Scientist: The target is a flavodoxin-like domain-containing protein from Candidatus Poseidoniales.

Target sequence: MIEKENQIGIYYGSQTGNAELLASDAGALATAYGFENKVAGLDEISVEEFSQNKFVIICTSTWGDGEQPDNAQEMYDMISEVSNDALSGTHFAVLGIGDTAFEMFCESAREWDSLLEQKGGLRTFERAECDVDYEDEADEWLVSTLELMKTEQEKED

Starting minibinder: MAYKRFSELTEEERLEFFSGLGGPDPRFRRRVARVLAARLPEFDELEDPAEYFRLAKRIVRELRRQQ

Structure prediction before any mutation:
């Protein structure tokens, strides 16, 4: 069992800044719930840092032909290569935004959600796949997610 | 209760919360923090993070539309 720091890593993959804004909102809300937390781009952290968190929130947008955002691709590839129990003890949730006009709607979020579970993570809340009018849906998803993560944190106290 | 009422947050916690809603732009972060701080009485009656997050987000969305 890999020991995890009692904190939330809030990481974003974004080209245009919308997922970054949502991650910043998630950090503000996490602070209000009393979490130690760090908001960062997926290109600003290491695999070791990613793997240390008891809780992880991924905010990501689908870019191009369904590929990961440019700032997320390297971390996605590195996490894909870790052992299948590297995220054992990590609770996660993924927030995706996209545009239903495109066939590959929220593909980045789908890929992250599957990958984190494959590596041993426990899903806290079902992934969100938000269309262009995402703000209200994303806000309520964040509230639900952080309430559930707080409940999980308190089980270990 | 698992969370703090808004009035139970420290000044530092309130500032961190308000500025985080401003996103990555430092000037907008300061404007958001200032506007929300000026409206503190509206927050002090709120009992949980979801309530004051929803109120703060409504205010921040309006500020963004004015940019």
């Amino acid at each position: 069992m890999i020991e995890k720091e009692n904190q939330i890593g809030i990481y974003y993959g974004s080209q245009t800044g919308n997922a970054e804004l949502l991650a910043s909102d998630a950090g503000a809300l996490a602070t209000a719930y009393g979490f130690e937390n760090k908001v960062a781009g997926l290109d600003e952290i290491s695999v070791e840092e990613f793997s240390q968190n008891k809780f992880v929130i991924i905010c990501t947008s689908t870019w191009g032909d369904g590929e990961q955002p440019d700032n997320a691709q390297e971390m996605y590839d590195m996490i894909s290569e870790v052992s299948n129990d590297a995220l054992s003890g990590t609770h996660f949730a993924v927030l995706g935004i996209g545009d239903t006009a495109f066939e590959m709607f929220c593909e980045s979020a789908r890929e992250w959600d599957s990958l984190l579970e494959q590596k041993g993570g426990l899903r806290t809340f079902e992934r969100a796949e938000c269309d262009v009018d995402y703000e209200d849906e994303a806000d309520e998803w964040l509230v639900s997610t952080l309430e559930l993560m707080k409940t999980e944190q308190e089980k270990e106290d | 209760m698992a969370y703090k009422r808004f009035s139970e947050l420290t000044e530092e916690e309130r500032l961190e919360f308000f500025s985080g809603l401003g996103g990555p732009d430092p000037r907008f972060r300061r404007r958001v923090a200032r506007v929300l701080a000026a409206r503190l009485p509206e927050f002090d009656e709120l009992e949980d993070p979801a309530e004051y997050f929803r109120l703060a987000k409504r205010i921040v969305r309006e500020l963004r539309r004015q940019q």

Colleague: All structures and binding effects here are computed predictions, and none is a measurement.

Scientist: Is F17L+P49R predicted to improve on the starting design, our first reference?

Colleague: No, it's a large predicted step backward. In the binder's first helix, Phe17 lies against the target's Ala28 and Ala32, while leucine reaches only Ala32. In the third helix, Arg49 hydrogen-bonds to the Ala32 backbone but gives up proline's contact with the target's Tyr33. Binder Gly20 also loses its backbone hydrogen bond to target Ser24. Thinner nonpolar packing may be the cost, though either replacement could be responsible.

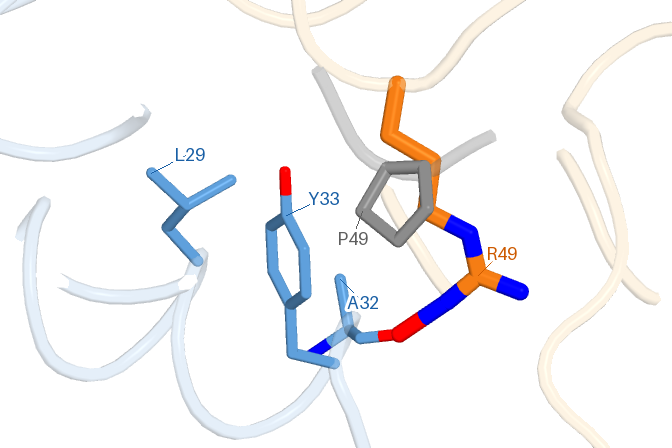
P49R beside the target's Leu29, Ala32 and Tyr33, with the old side chain gray, the new one orange and target residues blue. These views use one predicted model apiece and draw its polar contacts as dashes; the text counts only contacts that most of the models share.

Scientist: Which way should F17V+F53L shift affinity?

Colleague: Sharply downward, the prediction says. The binder's Phe53, in the third helix, normally rests against the target's Asp25, Leu29, Asp139 and Val143. With both rings replaced by smaller side chains, the model can't place the binder reliably, so there are no new contacts to compare.

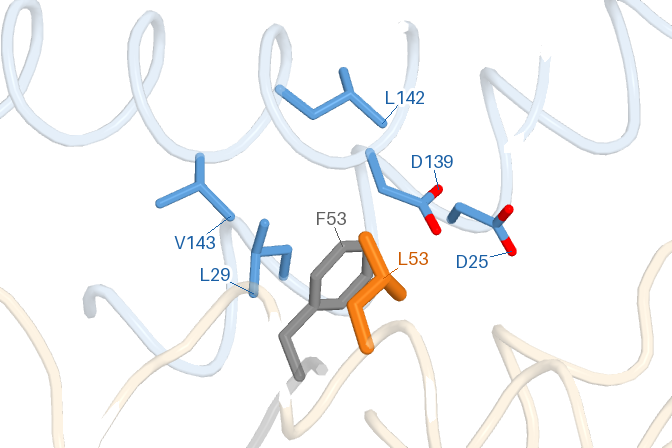
F53L with the target's Asp25, Leu29, Asp139, Leu142 and Val143.

Scientist: Quick check on A2S: predicted gain, loss or wash?

Colleague: A predicted gain. Ala2, in the binder's opening loop, only grazes the target's Lys150 and Glu154. Serine hydrogen-bonds to Glu154 through both its backbone and its side chain. A small hydroxyl suits a carboxylate and probably helps tether this end. This variant becomes the reference.

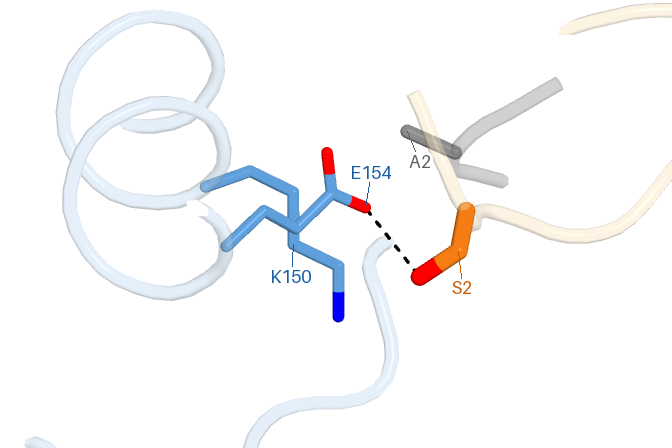
A2S near the target's Lys150 and Glu154.

Scientist: Does G20Q reduce the predicted affinity?

Colleague: No, computed affinity seems steady. The binder's Gly20 offers a backbone hydrogen bond to the target's Ser24. Glutamine instead lies along the target's Gly27 and Ala28 and hydrogen-bonds to Thr31, Asn37 and the Gly27 backbone. The extra contacts bring no clear benefit, so the reference keeps glycine.

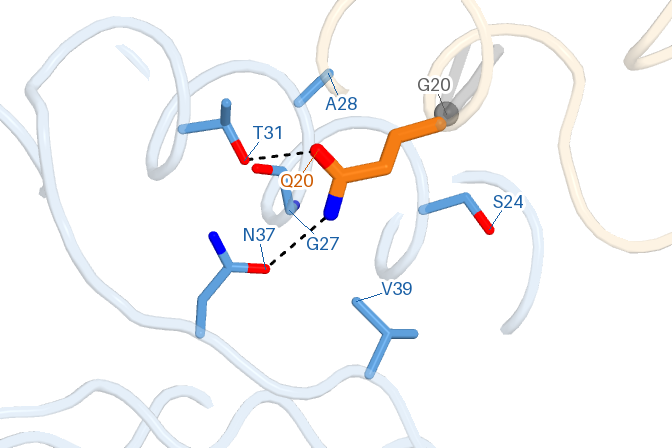
G20Q with the target's Ser24, Gly27, Ala28, Thr31 and Asn37.

Scientist: Is the binder expected to bind better with G23Y+F53K?

Colleague: No, far worse in the prediction, with no dependable bound arrangement. Gly23 sits in a binder loop, just brushing the target's Leu21 and Ser24, and tyrosine adds considerable bulk there. Lys53 puts a charge where a ring covers the target's Leu29 and Val143. Either could be disruptive.

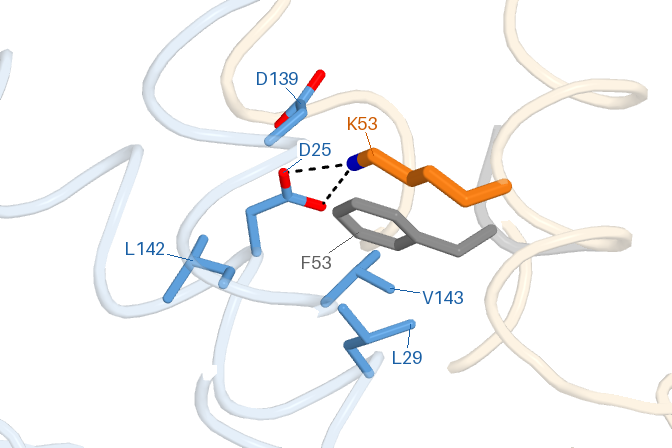
F53K among the target's Asp25, Leu29, Asp139 and Val143.

Scientist: Is R29E+R64K a predicted improvement over the reference?

Colleague: No, it's modelled as a big step backward. Arg29, in the binder's second helix, skims the target's Ser24, while glutamate makes no lasting contact. In the third helix, Lys64 trades arginine's packing on target Leu21 for a salt bridge to Glu135. Elsewhere, binder Ser2 loses its side-chain bond to Glu154, and binder Leu21 and Pro24 leave the target's Ala28 and Glu20. Charge reversal near this acidic target may contribute, but it isn't tested alone.

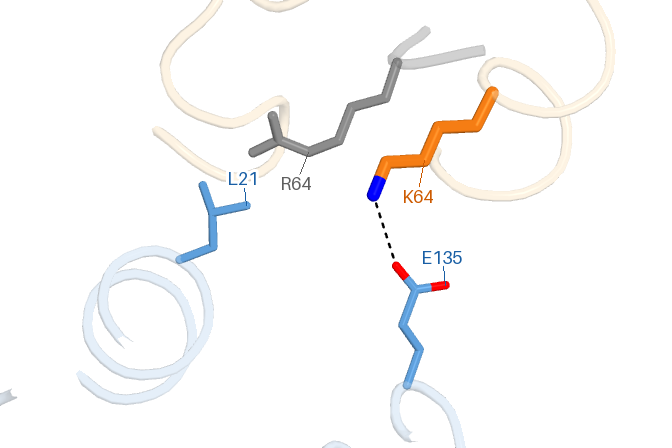
R64K with the target's Leu21 and Glu135.

Scientist: In which direction is F28R expected to move affinity?

Colleague: Neither; predicted affinity is about unchanged. Position 28 of the binder, in the second helix, has no consistent target contact with either side chain. Binder Arg64 switches from the target's Leu21 to a salt bridge with Glu135, apparently an even trade. The reference stands.

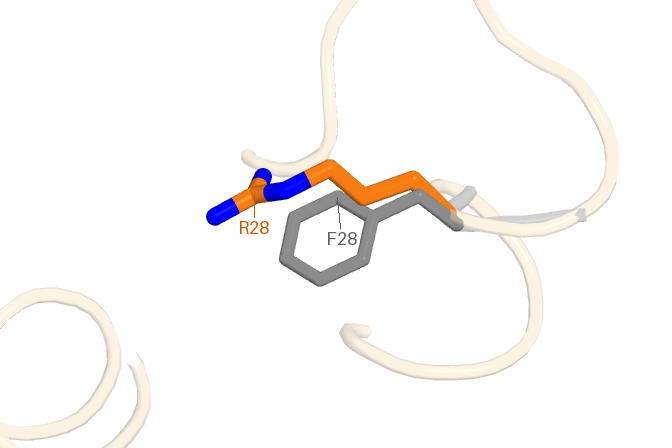
F28R, with no target residue close enough to be drawn.

Scientist: And F53V: gain, loss or wash in the model?

Colleague: A large predicted loss, and the binder no longer finds a convincing position. This time the binder's Phe53 is changed alone. Valine is also hydrophobic, but probably too short to span the target's Leu29 and Val143 while meeting Asp25 and Asp139. It is also less suited to a helix.

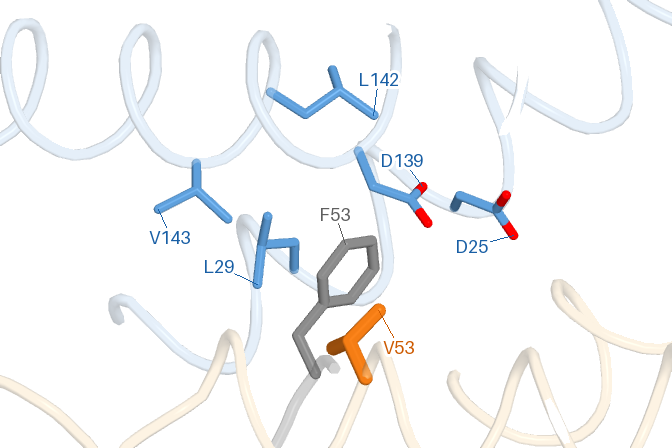
F53V facing the target's Asp25, Leu29, Asp139 and Val143.

Scientist: Does F53L+R64G lower the computed affinity?

Colleague: Yes, it seems to fall steeply, and the modelled placement is uncertain. The binder loses the Phe53 ring and the Arg64 side chain that leans on target Leu21, and glycine may loosen the helix. Both variants containing Leu53 fare badly, which suggests leucine can't stand in for the ring, although each carries a second replacement.

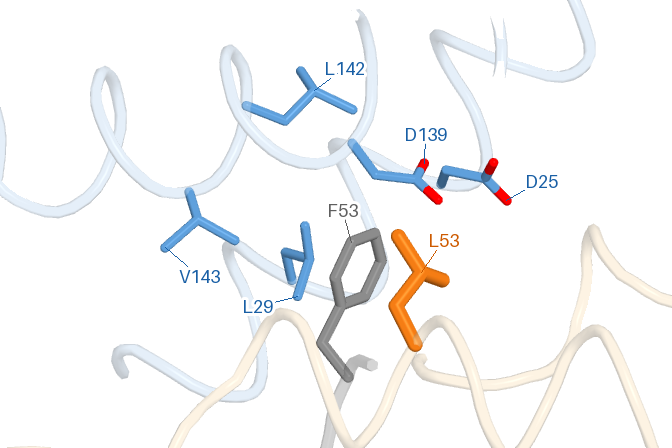
F53L beside the target's Asp25, Leu29, Asp139 and Val143.

Scientist: Does the model have the binder binding better with A50S+K57R?

Colleague: No, predicted binding is worse. Both replacements lie in the third helix and keep the old partners: Ser50 touches the target's Val143, and Arg57 forms lysine's salt bridges to Asp25 and Asp139. Yet binder Gly20, Leu21 and Arg64 lose contact with the target's Ser24, Asp25 and Leu21, respectively. Even conservative replacements may shift how the binder sits.

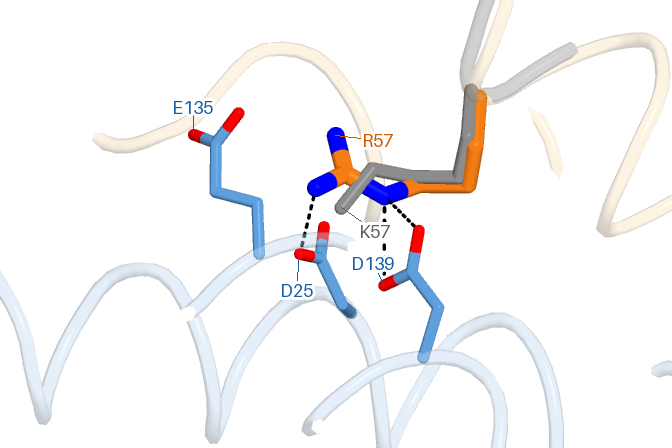
K57R with the target's Asp25, Glu135 and Asp139.

Scientist: Is P49Y expected to improve on the reference?

Colleague: No, it's a major predicted setback. Tyrosine keeps proline's contacts with the target's Ala32 and Tyr33 and adds a hydrogen bond to the Ala32 backbone, while binder Ser2 loses its backbone bond to Glu154. That hardly explains so large a drop. Perhaps compact, rigid proline sets up the start of the third helix in a way that neither tyrosine nor arginine can.

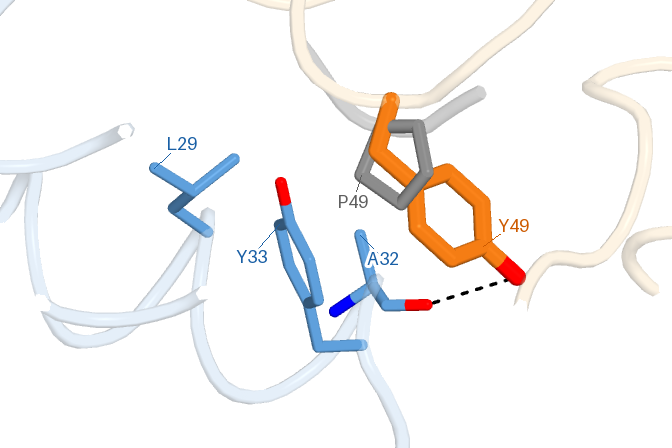
P49Y next to the target's Leu29, Ala32 and Tyr33.

Scientist: Which way does the prediction move affinity for E16R+F43I?

Colleague: Upward; affinity likely rises. Glu16, in the binder's first helix, packs against and hydrogen-bonds to the target's Thr31. Arginine instead reaches the backbone of Asn37 on a target strand, and binder Glu13 takes up packing on Thr31. Position 43, in the second helix, has no stable target contact before or after. Positive charge plausibly suits this acidic target, but Ile43 could help within the binder's own fold. Both go into the new reference.

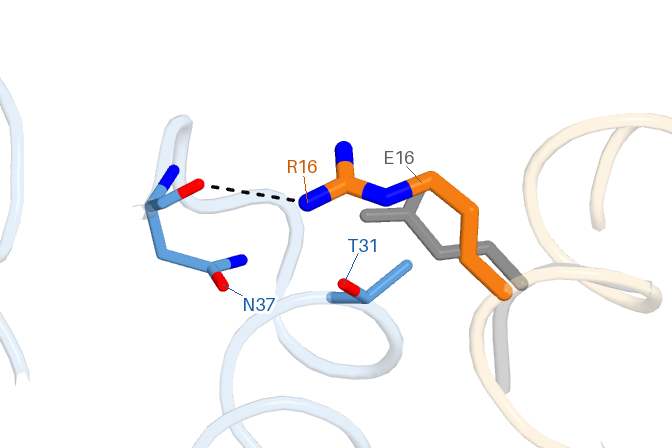
E16R near the target's Thr31 and Asn37.

Scientist: What's the computed verdict on A50L+R54S: gain, loss or wash?

Colleague: A heavy predicted loss. Binder Leu50 extends alanine's contact with the target's Val143 to Asp139 and Glu140, but Ser54 gives up arginine's salt bridge to Glu140 and only brushes Asp139. Binder Leu9, Phe17 and Phe53 gain packing, while Arg16, Pro49 and Arg61 lose their links to the target's Asn37, Ala32 and Asp136. The added packing apparently can't make up for those losses.

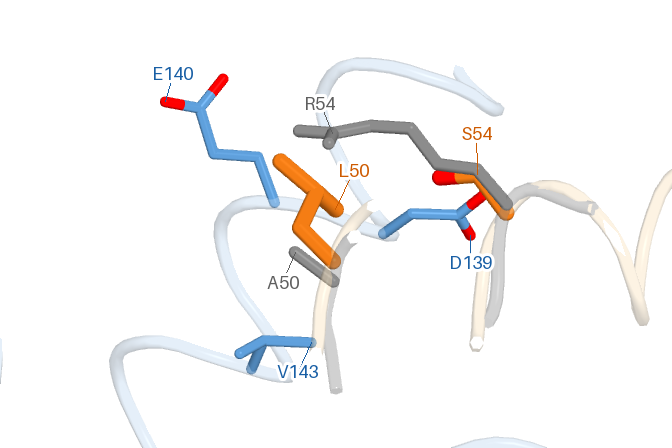
A50L+R54S with the target's Asp139, Glu140 and Val143, the old binder laid onto the new pose.

Scientist: Is L21Y+K57R predicted to reduce affinity?

Colleague: Yes, modelled affinity drops greatly, and no trustworthy complex emerges. In the reference, the binder's Leu21, in the first helix, fits against the target's Asp25 and Ala28, and Lys57 pairs with Asp25 and Asp139. Two larger side chains might crowd the space around Asp25, though I can't separate their effects.

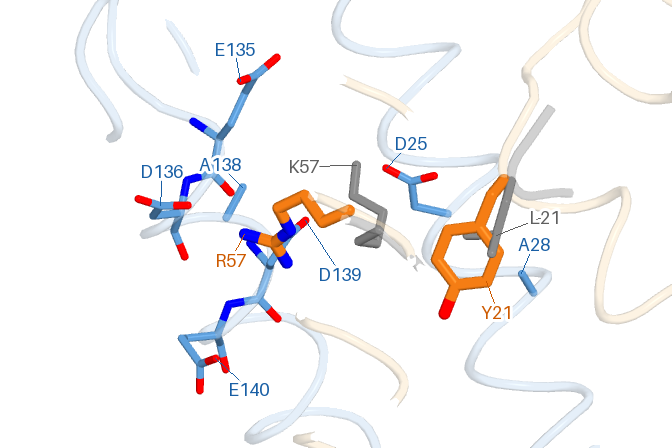
L21Y+K57R with the target's Asp25, Ala28 and Asp139, the variant laid onto the earlier design's pose.

Scientist: Should the binder bind better with G20Q+E45A, according to the model?

Colleague: Yes, predicted binding is better. The binder's Gly20 now only skirts the target's Ser24, Asp25 and Ala28. Glutamine packs along Gly27 and Ala28 and hydrogen-bonds to Thr31, Asn37 and the Ala28 backbone. Binder Arg16 gains packing and a hydrogen bond at Thr31, while binder Glu13 leaves Thr31 and Leu21 leaves Asp25. Position 45, in the second helix, stays clear of the target but sheds a negative charge.

Since G20Q alone is neutral in the earlier design, the gain could come from Ala45, from glutamine working beside Arg16, or from both. This variant becomes the reference.

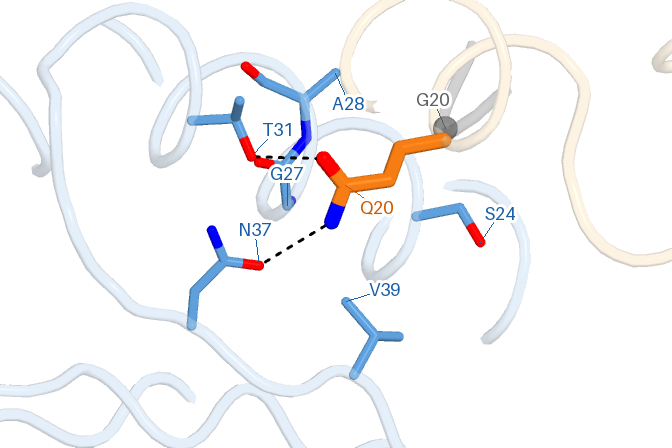
G20Q among the target's Gly27, Ala28, Thr31 and Asn37.

Scientist: Is L21H an improvement on the reference in the predictions?

Colleague: No, it's a large computed step backward. Histidine keeps leucine's contact with the target's Ala28 and adds a hydrogen bond to Asp25. Binder Phe17 picks up Thr31, but Arg16 loses its hold on Thr31 and its bond to the Asn37 backbone, and binder Asp48 comes close to the target's like-charged Glu147. As may happen with tyrosine, a ring here seems to unsettle the fit.

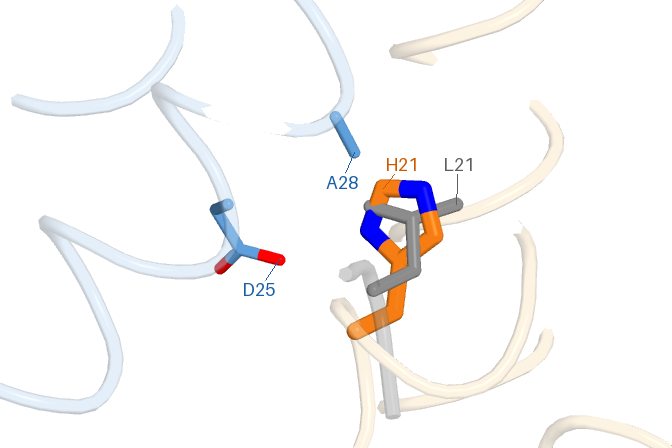
L21H with the target's Asp25 and Ala28.

Scientist: Which design comes out best overall?

Colleague: The one carrying A2S+E16R+G20Q+F43I+E45A. It has a confidently modelled interface and is predicted to bind far better than the start.

Its sequence is: MSYKRFSELTEEERLRFFSQLGGPDPRFRRRVARVLAARLPEIDALEDPAEYFRLAKRIVRELRRQQ

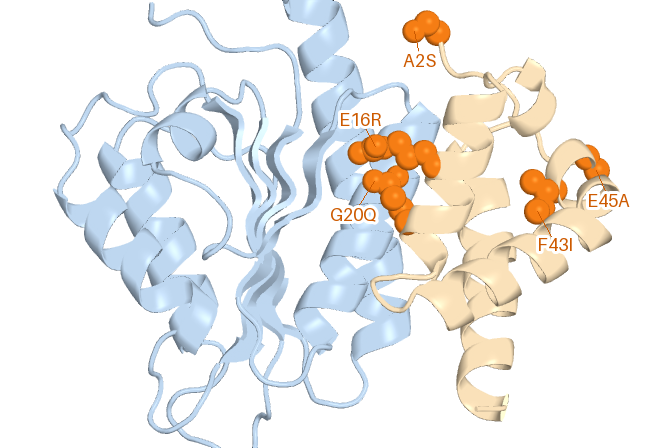
The whole final complex, with the target pale blue, the binder pale orange and side chains that differ from the start as orange spheres.

Scientist: So what does this target want from a binder?

Colleague: The predictions favor a close-fitting nonpolar center. The binder's Phe53 covers the target's Leu29 and Val143, while Phe17, Leu21, Pro49 and Tyr52 lie along the Ala28, Ala32 and Tyr33 patch. The evidence is clearest for phenylalanine at 53, proline at 49 and leucine at 21, where single replacements are costly.

Beside that center, they favor positive side chains facing the target's acids: Arg54 at Glu140, Lys57 at Asp25 and Asp139, and Arg61 at Glu135, Asp136 and Asp139. At the edges, the best design uses hydrogen bonds, from Ser2 to the target's Glu154 and from Arg16 and Gln20 to Thr31 and Asn37. Only Ser2 shows a predicted benefit on its own.

They argue against shrinking the central ring, putting bulky side chains at 49 or rings at 21, and accepting a new hydrogen bond or salt bridge at the expense of several existing contacts.